# Tuning a nanobody against Rv0095c

The target is the putative uncharacterized protein Rv0095c from Mycobacterium tuberculosis.

Target sequence: MLANSREELVEVFDALDADLDRLDEVSFEVLSTPERLRSLERLECLARRLPAAQHTLINQLDTQASEEELGGTLCCALANRLRITKPEAGRRSAEAKP

Starting nanobody, numbered sequentially rather than by an antibody scheme: QVQLQESGGGLVQPGGSLRLSCAASGFKIRHSIMSWVRQAPGEGREWVSYIDLENGDIYYADSVKGRFTIARDNVKNTLYLLMDSLKSDDTAVYYCARPKRSIFTDDPRKARAVWGQGTQVTVSS

Here is the predicted structure of the unmutated complex.
């Protein structure tokens, strides 16, 4: 049974931050060319997994948040909070829909 | 292991200048919020300045605005605090800190942080 607590959410983000800190510090000099290529492929796969969590959050904001809570429309709120353009916020909102 | 090491403190006359350095290891500062916090003897901690190095947002406490400048060198992975027009009230131990980004607050001062060991700044005539 998974714990569904605020503490568990903190632990998840803390673990991701810690691993990214370590990734920033590693050297790939010991790897061969094929191993570097496989490393790039793995990083690409990991990067593709982040949008799924973003889509979940965007959908929850779209269905559950009022404009008062957001300080505007969803698109404007995403653009402001994420520091992206409004067209990019629109794209991410569209991609988040089922 | 994430570590922060401050340096550059010392004794200085009122009106003088000082540059504090904070060497970071175990992470890259370029993706972090980084901050300077000071504590005078017998007093609580005061957040002097912070910078979100991902987006460039900067905060200064009112007590230091116009006199202190937070800066960084991403190549050396080092945070700086440039202090001008120093006053006796600026006497304190200065800490470098890396607050964690939190889903519960936008305020880095309320988030947990990794702290350095501190460097003493003394401003006396």
């Amino acid at each position: 049974m998974l714990a569904n607590s605020r503490e568990e959410l903190v632990e998840v983000f803390d673990a991701l931050d810690a691993d990214l800190d370590r990734l920033d510090e590693v050297s790939f000099e010991v790897l061969s060319t094929p191993e570097r290529l496989r490393s790039l492929e793995r990083l690409e796969c990991l990067a593709r997994r982040l949008p799924a969590a973003q889509h979940t959050l965007i959908n929850q904001l779209d269905t559950q948040a009022s404009e008062e809570e957001l300080g505007g429309t969803l698109c404007c709120a995403l653009a402001n909070r994420l520091r992206i353009t409004k067209p990019e916020a629109g794209r991410r909102s569209a991609e988040a829909k089922p | 292991q994430v570590q922060l090491q401050e340096s550059g403190g010392g004794l200085v006359q009122p009106g003088g200048s000082l540059r504090l350095s904070c060497a970071a290891s175990g992470f890259k500062i370029r993706h972090s919020i980084m901050s300077w916090v000071r504590q005078a003897p017998g007093e609580g901690r005061e957040w002097v300045s912070y910078i979100d190095l991902e987006n460039g947002d900067i905060y200064y406490a009112d007590s230091v605005k116009g006199r202190f400048t937070i800066a960084r060198d991403n190549v050396k992975n080092t945070l700086y605090l440039l202090m001008d027009s120093l006053k006796s009230d600026d006497t304190a131990v200065y800490y470098c800190a890396r607050p964690k980004r939190s889903i519960f607050t936008d305020d880095p001062r309320k988030a947990r942080a990794v702290w350095g060991q501190g460097t003493q700044v003394t401003v006396s005539s």

Every structure and outcome here comes from prediction, not from measurement.

## CDR3 and the target's N-terminal helix

The first design, D57P with F104D in the nanobody, is worth a look because it is predicted to impair binding severely. Beforehand, D57 in CDR2 forms a salt bridge with target R83, and F104 in CDR3 rests against target R6 and V10. Afterward, the binder cannot be placed reliably. Proline removes a charge and aspartate replaces a hydrophobic ring, so either could be responsible. The starting nanobody remains the parent sequence, on which the next design is built.

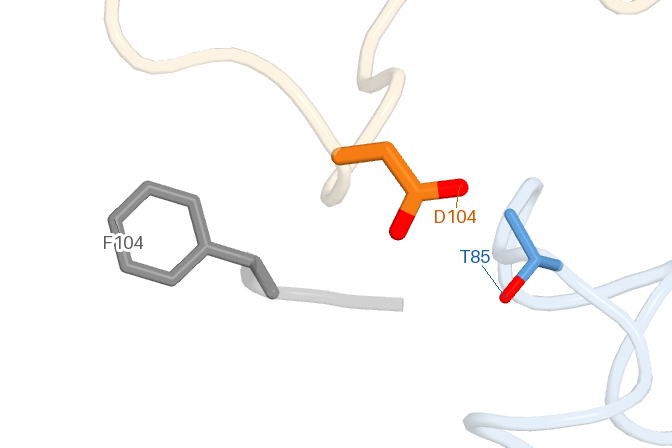
F104D near target T85, with the old binder overlaid on the new pose, the old side chain in gray, the new one in orange and the target in blue. These views use one predicted model apiece and draw its polar contacts as dashes; the discussion ignores those that don't recur across predictions.

What F104W and R112S do to predicted binding is strengthen it slightly. Tryptophan keeps the packing against target R6 and V10. Serine gives up a salt bridge to target D14, and binder I103 loses touch with target L9, so the contacts don't explain the gain. The bridge may be expendable because binder K100 also pairs with target D14. Both mutations enter the parent sequence.

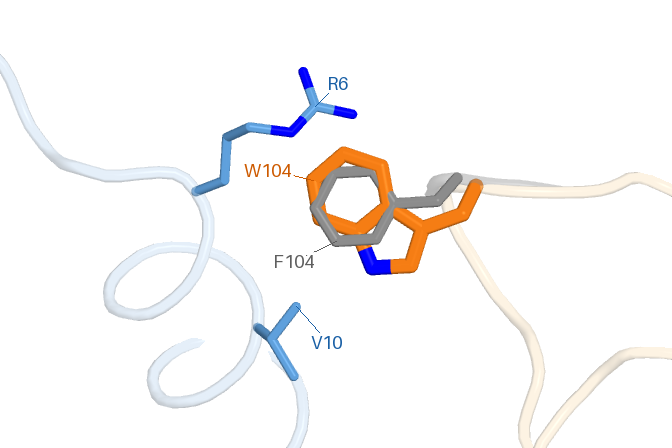
F104W beside target R6 and V10.

The modelled consequence of I103W with W104Y is greatly weakened binding. In the parent sequence, I103 lies against target F13 and W104 against target R6 and V10, but the mutant has no dependable pose. Tryptophan may be too bulky at 103, though its effect can't be separated from the tyrosine's. Neither is kept.

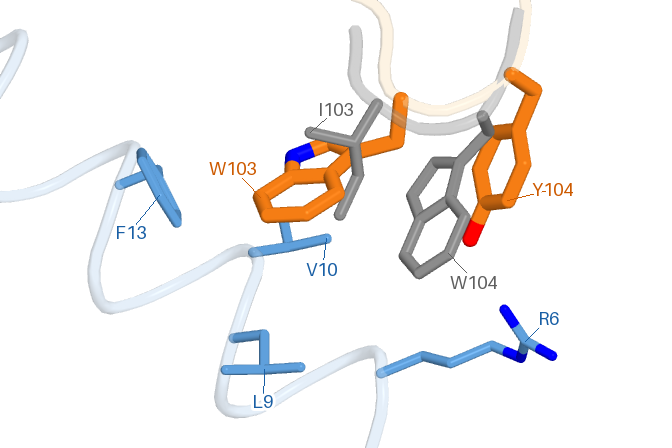
I103W and W104Y with target R6, L9, V10 and F13.

## Charged contacts across the three loops

With E54M and K100G, the binder is expected to bind far less tightly. E54 has no stable partner to lose, whereas K100 supplies the remaining salt bridge to target D14. That makes glycine the likelier cause, although the new complex is too uncertain to inspect. The parent sequence stays as it is.

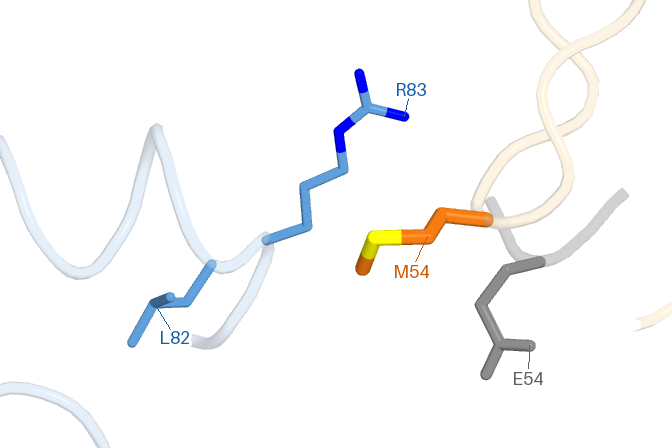
E54M near target L82 and R83.

R98N with D106W merits a look, as it sharply impairs computed binding. Binder R98 normally pairs with target D21, and binder D106 with target R81. Both replacements are neutral, and no convincing pose emerges. Losing this charge pairing is a plausible reason, though one bridge may matter more than the other. Both mutations are dropped.

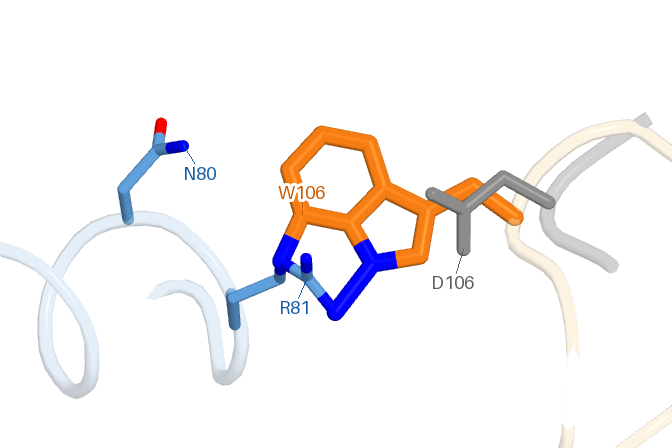
D106W near target N80 and R81.

The predicted effect of K28R and H31E, both in CDR1, is to weaken binding greatly. In the parent sequence, K28 leans on target D24 and bridges to target E25, while H31 grazes that same aspartate. The mutant's placement is unreliable. Arginine preserves the positive charge, so suspicion falls on the new glutamate, which this acidic patch may repel. The design is set aside.

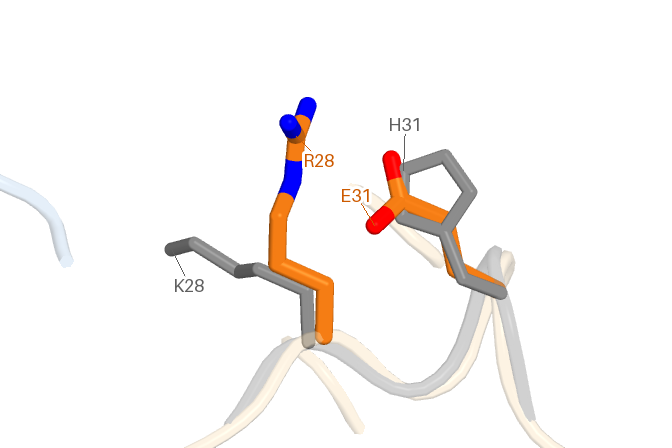
K28R and H31E, with the old binder overlaid on the new pose and no target residue close enough to draw.

For N55E with K100N, the computed consequence is much weaker binding. Before the change, N55 sits against target R83 and K100 pairs with target D14; after it, there is no trustworthy pose. Glutamate would seem a reasonable neighbor for arginine, so losing the lysine is again a likely problem. The parent sequence is unchanged.

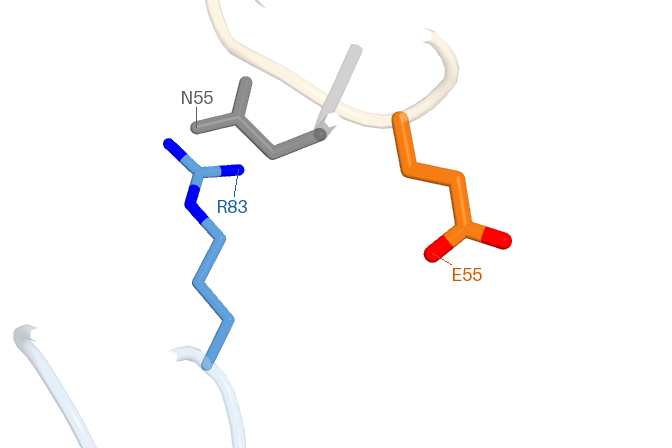
N55E beside target R83.

## Position 104 and the CDR1 side

With L53V and W104F, the binder is expected to bind about as tightly. Neither side chain at 53 holds a lasting contact, and phenylalanine covers target R6 and V10 as tryptophan does. Hydrogen bonds appear between binder H31 and target D24 and, through backbone atoms, between binder F27 and target E25 and between binder N55 and target R83. Meanwhile, binder R30 loses its salt bridge to target D24. These shifts may cancel, and neither mutation is carried forward.

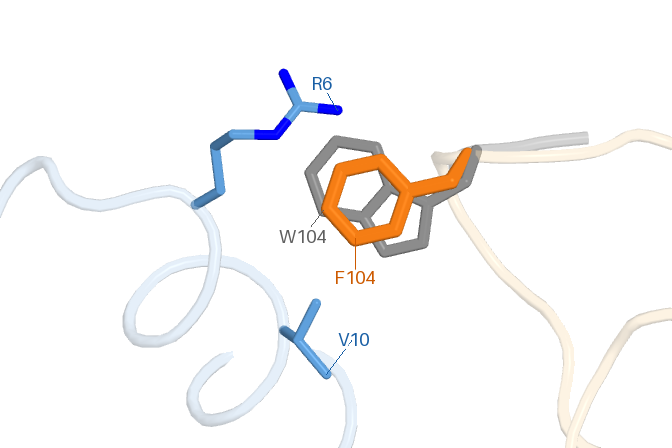
W104F beside target R6 and V10.

The combination of K28R, H31N and P99I is worth a look because it hardly moves predicted binding. R28 reproduces lysine's contacts with target D24 and E25, N31 still only brushes that aspartate, and position 99 remains without a steady partner. Binder N55 and I103 lose their packing on target R83 and F13, respectively. Arginine's tolerance here suggests that H31E was the trouble earlier. The parent sequence stands.

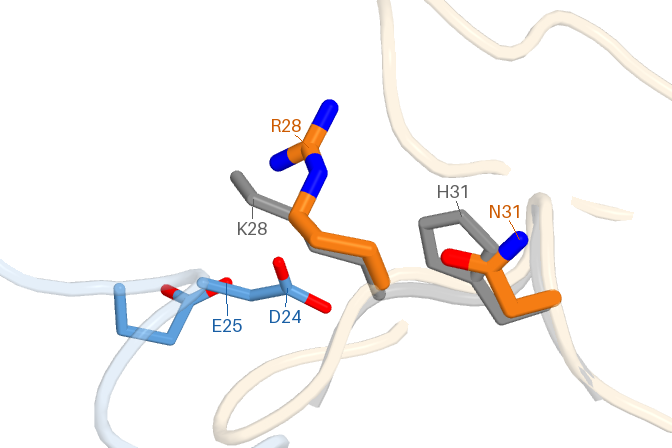
K28R and H31N with target D24 and E25.

What N55D and W104E do to modelled binding is leave it roughly as is. D55 adds a salt bridge to its packing against target R83, while E104 keeps target V10 but lets go of target R6. Binder I103 picks up target L9 and V10, and at target D24 a hydrogen bond from binder H31 replaces the bridge from binder R30. The gains may offset the missing ring, so an aromatic residue at 104 appears not to be essential. Neither mutation is adopted.

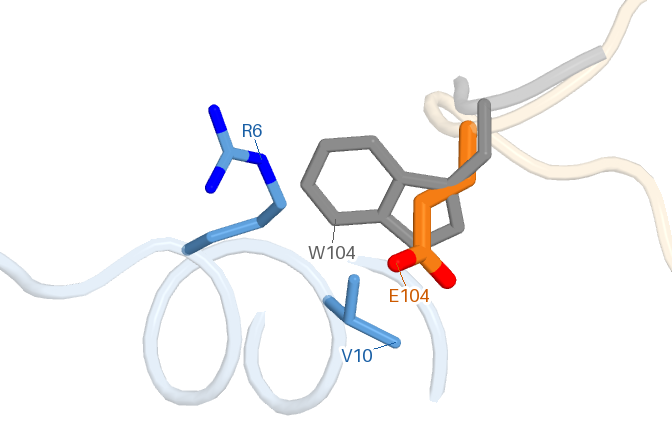
W104E beside target R6 and V10.

## Position 100 and target D14

The predicted consequence of D57Q with K100R is severely weakened binding. The original residues form salt bridges with target R83 and D14, respectively, and the mutant finds no credible pose. Glutamine removes one charge, while arginine keeps the other but changes its reach and shape. Either could be at fault, and both are discarded.

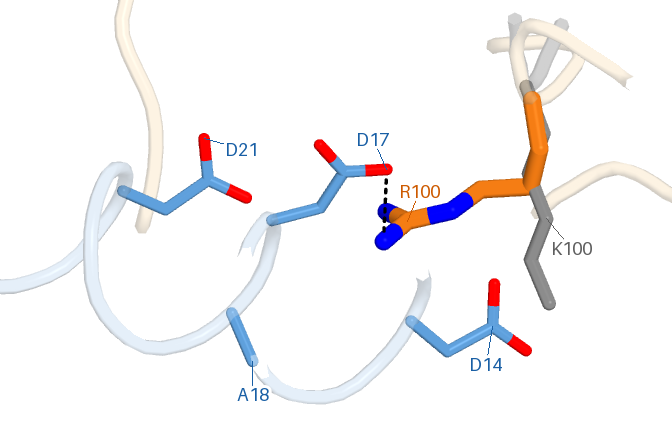
K100R with target D14, D17, A18 and D21.

With K100Y, I103L and W104F, the binder is expected to bind less tightly. Tyrosine loses the bridge to target D14 and finds no lasting substitute. L103 extends its packing from target F13 to L9 and V10 as well, F104 retains target R6 and V10, and binder F27 gains a backbone hydrogen bond with target E25. The lost charge seems to outweigh these additions, so the parent sequence is retained.

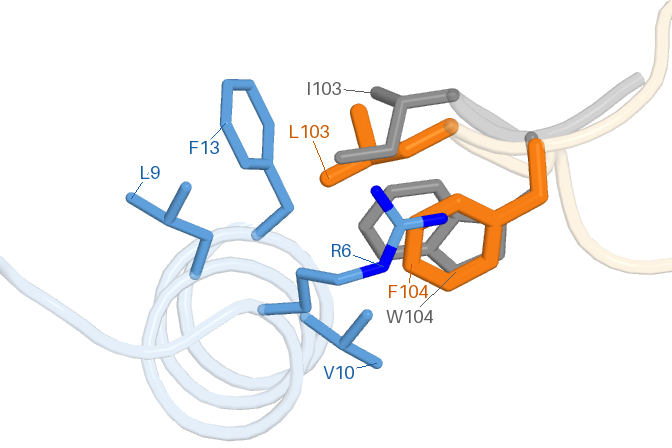
I103L and W104F with target R6, L9, V10 and F13.

## Packing contacts across the three loops

The set of G26Y, N55W and W104F deserves a look because it greatly improves predicted binding. Y26, like the glycine before it, only skims target D21 and E25. W55 keeps the packing against target R83, F104 keeps target R6 and V10, and binder R30 loses its bridge to target D24.

These contacts don't account for so large a gain. Tryptophan's broad ring may suit arginine's flat, positively charged group, but no design isolates it. W104F has appeared before without an overall benefit, which hints at position 55 or 26. All three mutations join the parent sequence.

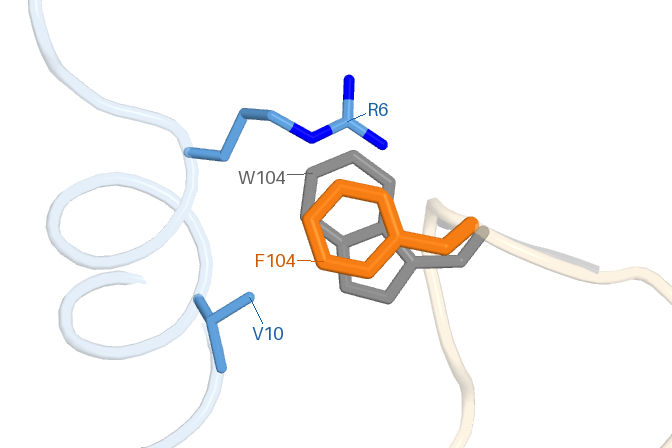
W104F with target R6 and V10.

What K28R and I103L do to computed binding is strengthen it. R28 maintains the packing on target D24 and the bridge to target E25. Where isoleucine touches only target F13, leucine also reaches target L9 and V10. Leucine branches farther from the backbone, which may fit this hydrophobic stretch of helix better, though arginine could contribute too. Both are kept.

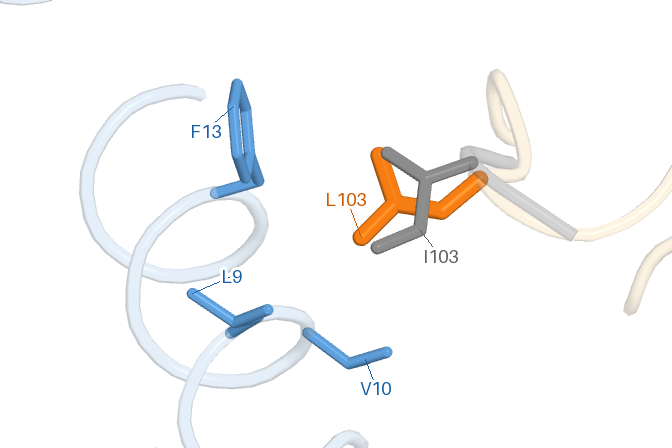
I103L against target L9, V10 and F13.

## The whole interface

The best design overall carries G26Y, K28R, N55W, I103L and R112S, with position 104 back at phenylalanine. It is predicted to bind far better than the starting nanobody, with moderate confidence in the modelled interface.

Final sequence: QVQLQESGGGLVQPGGSLRLSCAASYFRIRHSIMSWVRQAPGEGREWVSYIDLEWGDIYYADSVKGRFTIARDNVKNTLYLLMDSLKSDDTAVYYCARPKRSLFTDDPRKASAVWGQGTQVTVSS

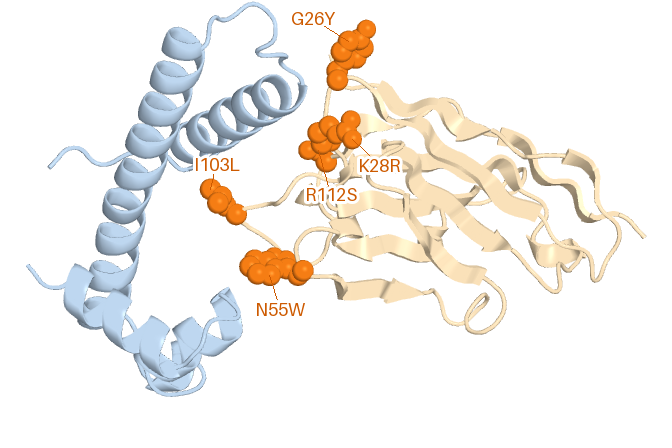
The final complex, with the target in pale blue, the binder in pale orange and side chains that differ from the start as orange spheres.

The predictions favor a binder that complements this target's charges. Positive side chains at binder positions 28, 98 and 100 meet target E25, D21 and D14, while aspartates at binder positions 57 and 106 meet target R83 and R81.

They also favor leucine at binder position 103 for target L9, V10 and F13, and aromatic rings at binder positions 27, 55 and 104 for target D21, R83 and the R6/V10 pair. Position 27 is untested, position 104 is fairly tolerant, and binder Y26 may help despite its light contact.

The changes to avoid in the binder are replacing K100, neutralizing D57, R98 or D106, and introducing glutamate at 31 or tryptophan at 103. Every design with one of these is predicted to bind worse, although each also carries another mutation. The salt bridges from binder R30 and R112, by contrast, appear dispensable.